Substitutions in a nanobody designed against a LysR family regulator

The target, a LysR family transcriptional regulator from Gammaproteobacteria, or possibly one domain of it: MNLTIRQFRAFLAVADLRSFTAASKYLCITQGAVSGLINEMESQMEVSLFDRTSRVVKLSPDGEKFLPAAMRVVEEFQRAENYARDLKEIKKSLVRVVGAPQPIDRKSV

The starting binder, a nanobody: QVQLVESGGGLVQAGDSLRLSCAASGRTSTVYAMAWFRQAPGKEREFVAAIYLILGIEYYADSVRGRFTISKDNAKNTVNLRMNSLKSEDTAIYYCAAAAYSDNDDLYSEEAYDYWGQGTQVTVSS

Predicted structure:
């Protein structure tokens, strides 16, 4: 199984916005790309994550069970990106400040 | 069934800040968005702000943009409204609302919301 962060982000966007079209606008990709990310995710998991039988897309029972785990994955990925951004800003500040190393302010999860 | 309870209302002076809270209880797992509406004396109820509970996407009425901030705490099933630079025009009963089952996906519309709180009074003097 090889789930990707793009698949997790697509799952959360569709879950919250209840629309593949709205999710595609939020993610700045085509609606077909969102559908492909979700279809691949469902194929690898061998479950349906969404109920598509009504006008409004909603989570299936398996999608509801999966939602908390998906939220945790995306939250932790975002924290890692924020930390990486802080490392980049520390490097820029250190280059500008002659001769003084700066401690890295790292926060645990 | 979802129950919504607002708190934090009161009497303040123009320019002050105030923080409203809305606590959700019951079958909250189906709630995907929450909002604040307000009703001033003699007026129809109007949209103030909304937030999607998974993505955290925020929406504001033009009259409050830049002054009010909506936020969520999913662990506590609460949504807060921080109101800065209050004006007498902000005097109203503030209602919390929750979206769960409605087909209406326009979060600015009252019809998007299935559950409503009893309201909390905010009065801005001067």

The site combines a largely nonpolar helical surface, including target Leu12, Ala13, Leu17, Tyr26 and Leu67, with the charged Asp16 and nearby loops bearing Arg18, Arg55 and Lys58. The binder's CDR2 lies on the helices, while CDR1 and CDR3 meet Arg18. Numbering is sequential along each chain and follows no antibody scheme. All structures and binding effects here are computed, not measured. Each mutant is made from, and compared with, the best binder so far, called the reference.

We begin with Leu55Phe and Asp103Gly. Binder Leu55, in CDR2, rests against target Ala13, Asp16, Leu17 and Tyr26, and the backbone of Asp103, in CDR3, hydrogen-bonds to target Arg55. Predicted binding is greatly diminished, and no reliable binding geometry emerges. A ring may fit the leucine's place poorly, or glycine may loosen CDR3.

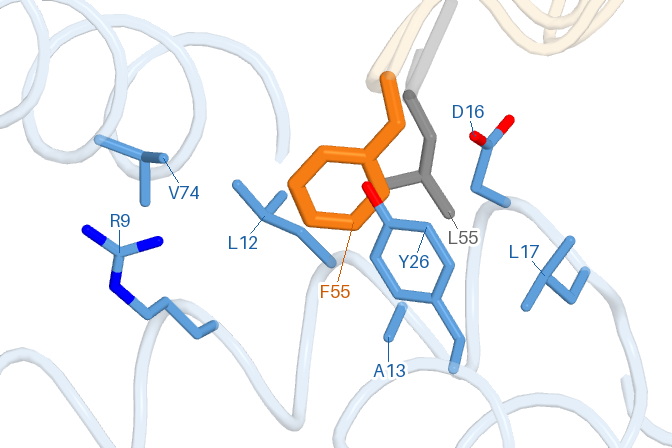
Leu55Phe, with the old side chain gray, the new one orange, and target residues including Ala13, Leu17 and Tyr26 blue. Each close-up shows one of several predicted models, with close polar atoms joined by dashes; the text goes by what most predictions agree on, which may be fewer bonds.

Tyr52Trp enlarges a CDR2 ring that lies against target Asp16 and Leu17. In terms of predicted binding, it makes the binder far inferior to the reference. The mutant cannot be placed with confidence, perhaps because the indole needs more room than this spot offers.

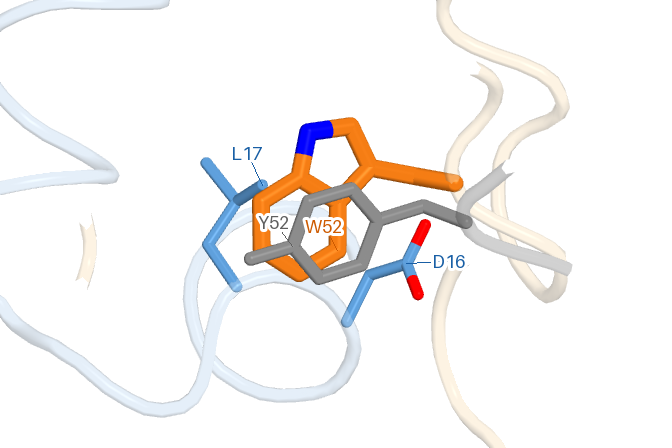
Tyr52Trp beside target Asp16 and Leu17.

Tyr32Asn, Leu55Tyr and Asp103Lys alter a CDR1 tyrosine that leans on and hydrogen-bonds to target Arg18, the leucine on the helices, and the aspartate bonded to target Arg55. If they go ahead, the reference is expected to remain the better binder. The nanobody shifts: Tyr55 reaches target Arg9 and Val74, Asn32 only grazes Arg18, and Lys103 takes over from binder Ser102 in bonding to that arginine. New contacts, including a salt bridge from binder Lys72 to target Glu75, apparently do not repay the losses.

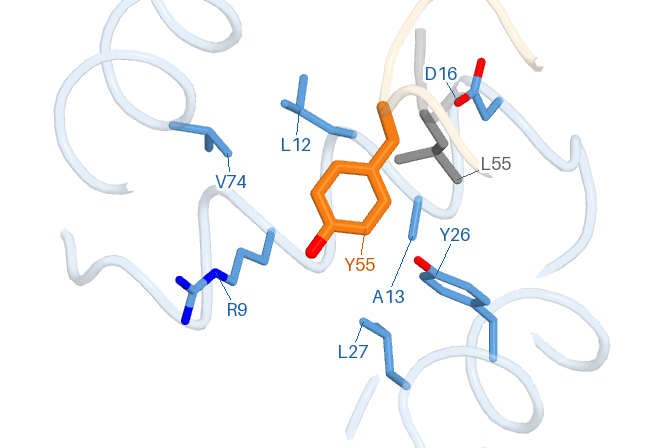
Leu55Tyr among target Arg9, Leu12, Ala13, Tyr26 and Val74.

Here Tyr52Leu is examined, replacing the ring on target Asp16 and Leu17 with a smaller aliphatic group. Predicted binding is enhanced, and this mutant becomes the reference. Leu52 touches the same residues. Since leucine ranks above tyrosine and tryptophan far below it, a compact side chain probably fits more easily.

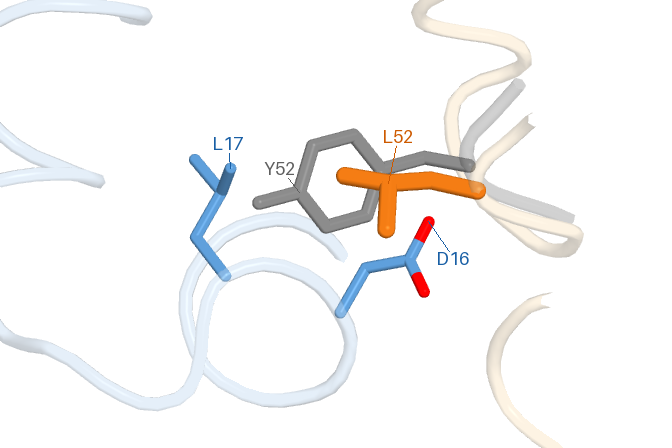
Tyr52Leu beside target Asp16 and Leu17.

Gly56Leu, Asn104Glu and Asp105Asn come together. Binder Gly56 brushes target Asp16, Asn104 brushes target Arg18 and Arg55, and Asp105 forms a salt bridge with target Arg55 while touching Val56. In modelled binding the mutant is superior, and all three substitutions carry forward. Asn105 trades the salt bridge for hydrogen bonds to target Arg18 and the Leu17 backbone, and lies against Arg18 and Val56. Binder Leu56 and Glu104 make little contact, so the new amide, both donor and acceptor, is a plausible contributor, though it is not tested alone.

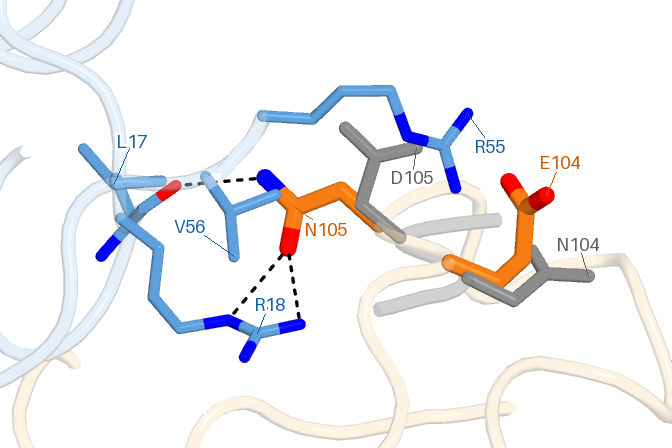
Asp105Asn and Asn104Glu with target Leu17, Arg18, Arg55 and Val56.

Tyr32Asn removes the ring on target Arg18, and Glu104Asp shortens a residue that skims target Arg18 and Arg55. With both made, the reference is predicted to be much the better binder. Asn32 still touches Arg18 and bonds to the target's Asp16 backbone, but Asp104 has no lasting contact, and binder Asn105 loses its hydrogen bonds. The contacts around Arg18 seem to depend on one another.

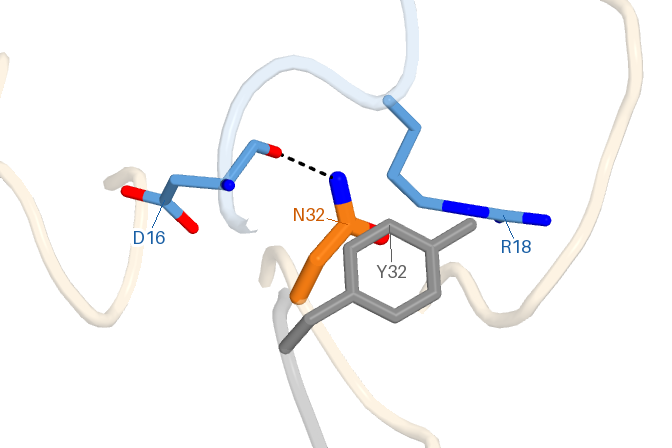
Tyr32Asn with target Asp16 and Arg18.

Now consider Leu55Asn with Tyr101Val. The leucine covers target Ala13, Leu17 and Tyr26, and the backbone of Tyr101, in CDR3, bonds to target Lys58. Computed binding falls sharply, leaving no trustworthy arrangement of the complex. A polar amide on a nonpolar patch is a likely cost, although the valine may share the blame.

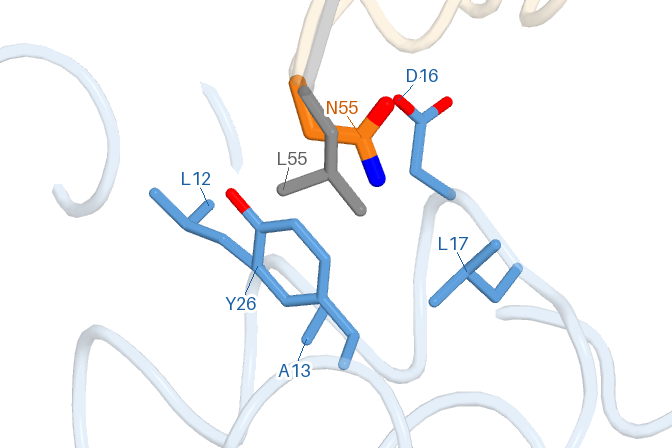
Leu55Asn, laid onto the reference's pose, near target Ala13, Asp16, Leu17 and Tyr26.

Tyr32Met and Ile54Val change the ring on target Arg18 and a CDR2 isoleucine seated against target Leu12, Asp16, Leu67 and Met71. As a binder, the mutant is predicted to be far inferior, and its position on the target is uncertain. Methionine lacks the tyrosine's hydroxyl and valine fills less space than isoleucine, so either could matter.

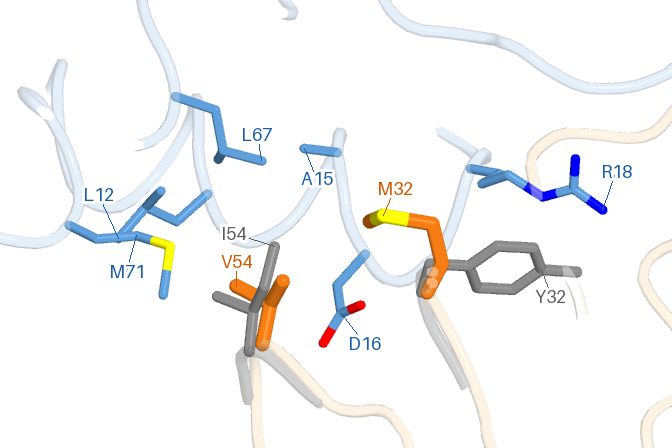
Ile54Val and Tyr32Met, laid onto the reference's pose, with target Leu12, Arg18, Leu67 and Met71.

Tyr32Val and Glu104Arg again replace the hydrogen-bonding ring on target Arg18 and the glutamate at the edge of target Arg18 and Arg55. If they are made, the reference is expected to bind far better. No dependable complex results. Valine's side chain cannot hydrogen-bond, and the added positive charge may be repelled by the target's arginines.

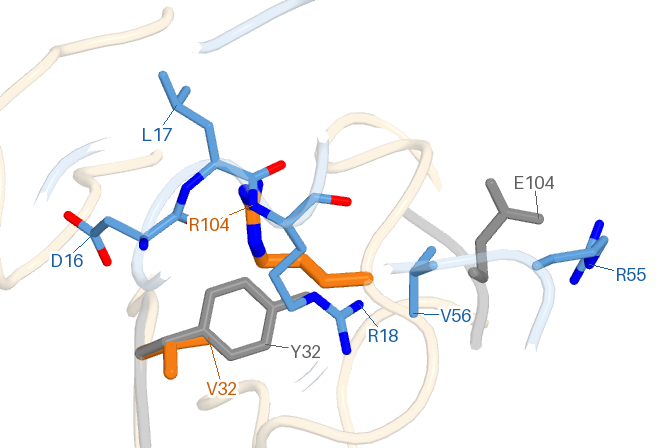
Tyr32Val and Glu104Arg, laid onto the reference's pose, near target Asp16, Arg18 and Arg55.

Here Tyr101Asn and Glu111Arg, both in CDR3, are examined. Tyr101 bonds through its backbone to target Lys58, while Glu111 has no persistent partner on the target. Predicted binding improves, and the mutant becomes the reference. Asn101 keeps the backbone bond and Arg111 finds no steady partner either, so the contacts do not explain the gain.

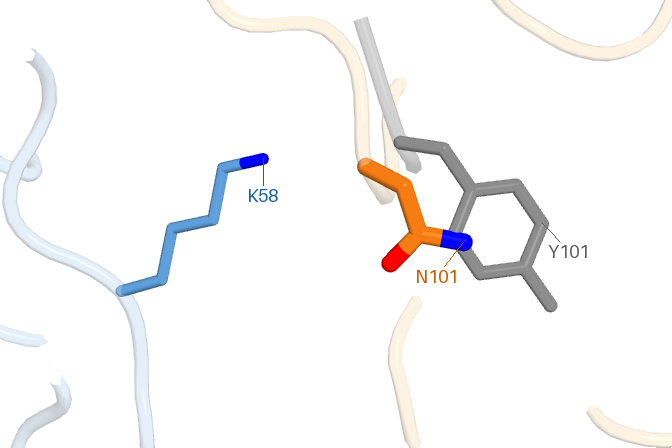
Tyr101Asn beside target Lys58.

Asp103Gln neutralizes a residue that, in the present reference, forms a salt bridge with target Lys58. For predicted binding, this makes the binder far inferior. Gln103 rests on target Val56 instead, and binder Asn101, Glu104 and Asn105 lose hydrogen bonds to target Lys58, Arg18 and Leu17, respectively. This single substitution suggests that the charge pair holds much of CDR3 in place.

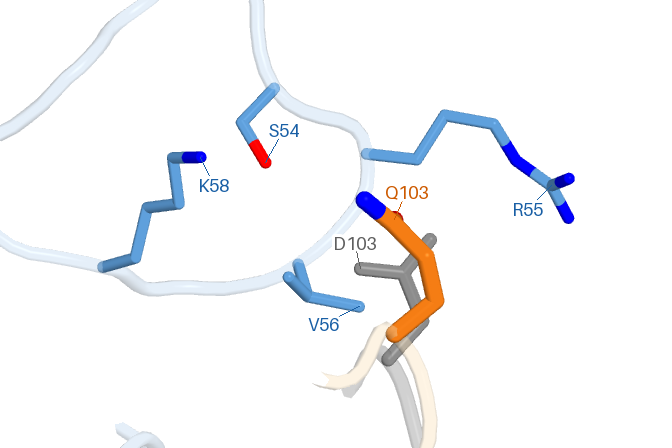
Asp103Gln with target Ser54, Arg55, Val56 and Lys58.

Leu52Tyr, Ile54Glu and Ile57Met all fall in CDR2, where Leu52 meets target Asp16 and Leu17, Ile54 meets the patch around target Leu67, and Ile57 meets target Tyr26. Should they go ahead, the reference is predicted to win by a wide margin. The mutant has no well-defined placement. A carboxylate among nonpolar residues and beside target Asp16 is probably costly, but its effect is not isolated.

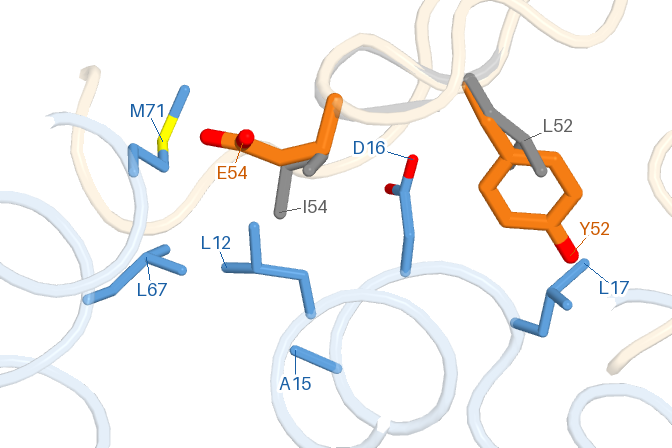
Ile54Glu and Leu52Tyr, laid onto the reference's pose, with target Leu12, Asp16, Leu17, Leu67 and Met71.

Next come Leu55Val and Asn101Asp, shortening the leucine that spans target Ala13 to Tyr26 and charging the residue bonded to target Lys58. Modelled binding is greatly diminished. The nanobody shifts, Val55 touches only target Leu12 and Ala13, and Asp101 makes no steady contact. Binder Ile54 also leaves target Leu67. Valine may be too short to seat CDR2, though the aspartate could contribute.

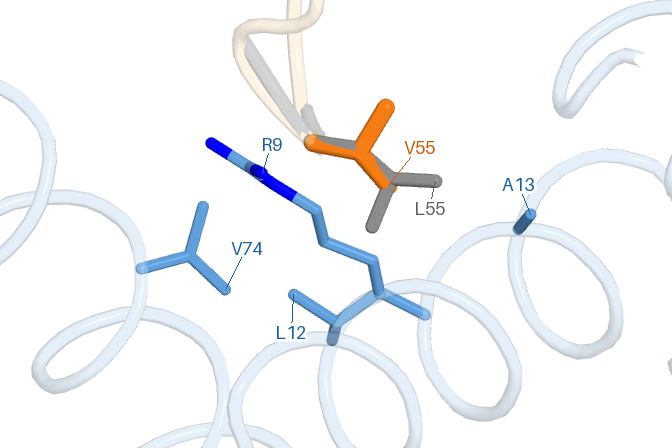
Leu55Val, with the reference laid onto the new pose, near target Arg9, Leu12, Ala13 and Val74.

Tyr32Gly, Leu52Arg and Asn105Ser replace the tyrosine and asparagine that hold target Arg18, and the leucine on target Asp16 and Leu17. In predicted binding the mutant is far inferior. Arg52 forms a salt bridge with target Asp16, but the nanobody moves, Gly32 and Ser105 let go of Arg18, and binder Ile54, Asn101 and Ser102 lose their backbone bonds. A new charge pair seems a poor exchange for that network.

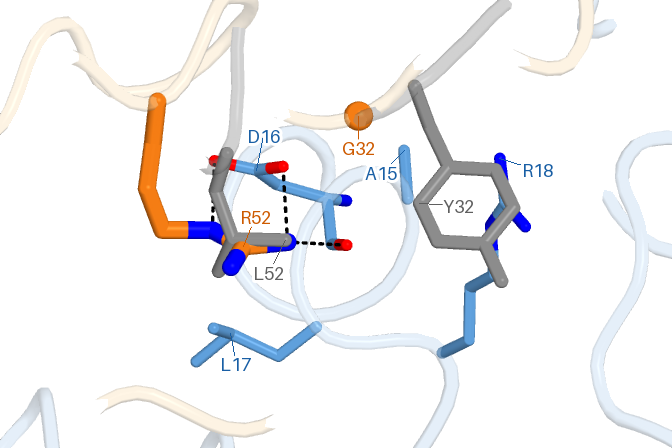
Leu52Arg and Tyr32Gly with target Ala15, Asp16, Leu17 and Arg18.

Glu104Tyr changes a residue whose backbone now hydrogen-bonds to target Arg18. If it goes ahead, the reference is expected to stay the better binder. Tyr104 has no stable contact, and binder Asn105 no longer lies against Arg18. The glutamate may help position the loop near the target's positive charges.

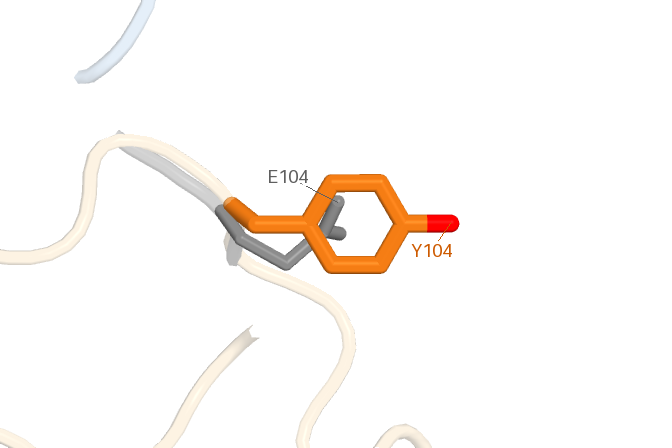
Glu104Tyr, with no target residue close enough to be drawn.

Here Leu52Tyr, Asn101Ser and Asn105Asp are examined. Leu52 touches target Asp16 and Leu17, Asn101 bonds to target Lys58, and Asn105 bonds to target Leu17 and Arg18. Predicted binding is diminished. Tyr52 and Ser101 preserve the old contacts, whereas Asp105 only skims target Arg18, Arg55 and Val56. Aspartate's side chain cannot donate a hydrogen bond, which may add to the cost of tyrosine already seen at binder position 52.

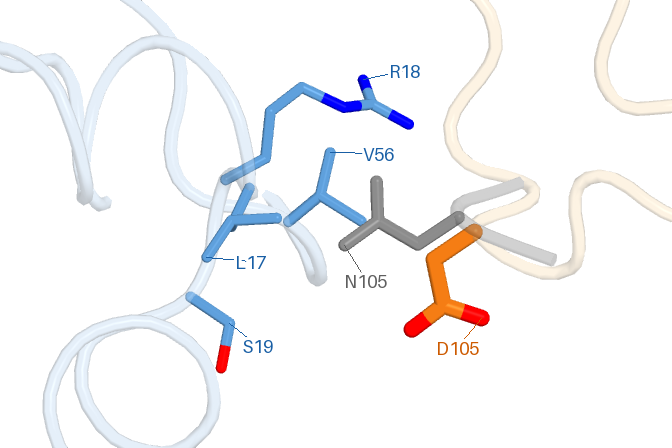
Asn105Asp with target Leu17, Arg18, Ser19 and Val56.

Leu55Glu and Ser102Trp alter the leucine on the target helices and a CDR3 serine whose backbone bonds to target Arg18. They make the binder far inferior in computed binding. It adopts a different orientation, with Trp102 on target Thr21, Ala22 and Tyr26, and Glu55 against target Leu12, Ala13 and Asp16. Repulsion between the acids and the bulk of tryptophan may both be responsible.

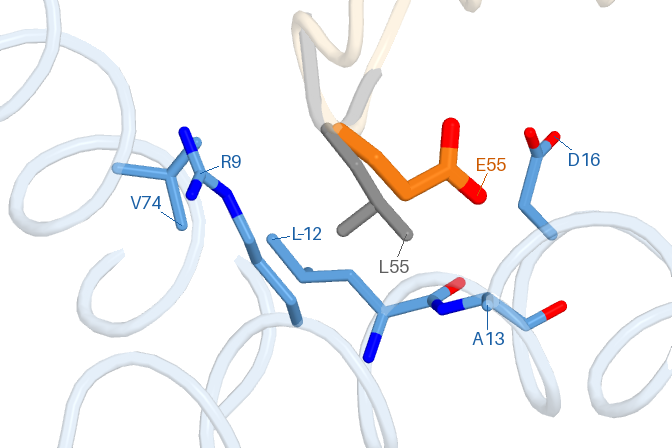
Leu55Glu, with the reference laid onto the new pose, near target Arg9, Leu12, Ala13 and Asp16.

Leu52Tyr, Asn101Tyr and Arg111Glu restore starting residues. Leu52 lies on target Asp16 and Leu17, Asn101 bonds to target Lys58, and Arg111 lacks a steady partner. With these made, the reference is predicted to bind better. The contacts at these positions are unchanged and offer no explanation, but the result agrees with the earlier gains from the opposite substitutions.

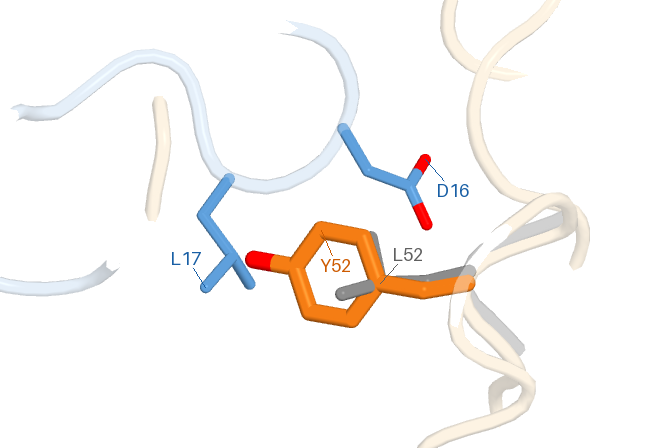
Leu52Tyr beside target Asp16 and Leu17.

Consider Thr30Ser, Asn101Tyr and Asn105Asp. Thr30, in CDR1, touches target Glu64, while the asparagines bond to target Lys58, Leu17 and Arg18. Predicted binding is greatly reduced, and the complex cannot be modelled reliably. Losing the Asn105 amide plausibly matters, but the three effects cannot be separated.

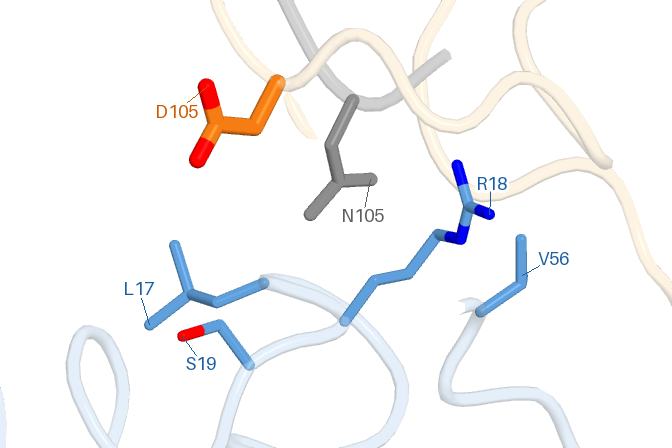
Asn105Asp near target Leu17, Arg18, Ser19 and Val56.

The best design overall carries Tyr52Leu, Gly56Leu, Tyr101Asn, Asn104Glu, Asp105Asn and Glu111Arg. It is predicted to bind far better than the starting nanobody, with a confidently modelled interface.

Its sequence: QVQLVESGGGLVQAGDSLRLSCAASGRTSTVYAMAWFRQAPGKEREFVAAILLILLIEYYADSVRGRFTISKDNAKNTVNLRMNSLKSEDTAIYYCAAAANSDENDLYSERAYDYWGQGTQVTVSS

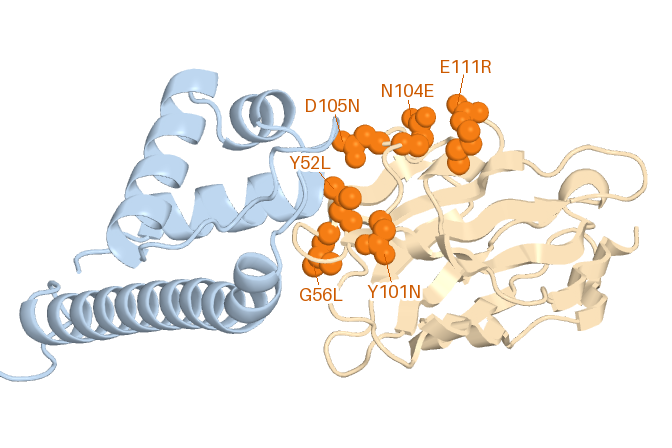
The whole final complex, target pale blue and binder pale orange, with side chains that differ from the start as orange spheres.

On the target's helices, the predictions favor an aliphatic CDR2: Leu52 against target Asp16 and Leu17, Ile54 against target Leu12, Leu67 and Met71, and Leu55 and Ile57 against target Tyr26. The backbones of binder Ile54 and Leu55 supply hydrogen bonds to target Asp16. The preference for leucine over aromatic rings at position 52 is shown directly, whereas the evidence at 54, 55 and 57 comes from combined substitutions.

On the target's loops, they favor polar partners. Binder Tyr32 and the neutral amide of Asn105 hold target Arg18, supported by the backbones of Ser102 and Glu104, while the acidic Asp103 and the backbone of Asn101 hold target Lys58. They argue against neutralizing binder position 103 or putting tyrosine at 104 and, less directly, against replacing Tyr32 or Asn105, placing acids at 54 or 55, or making Leu55 shorter, polar or aromatic.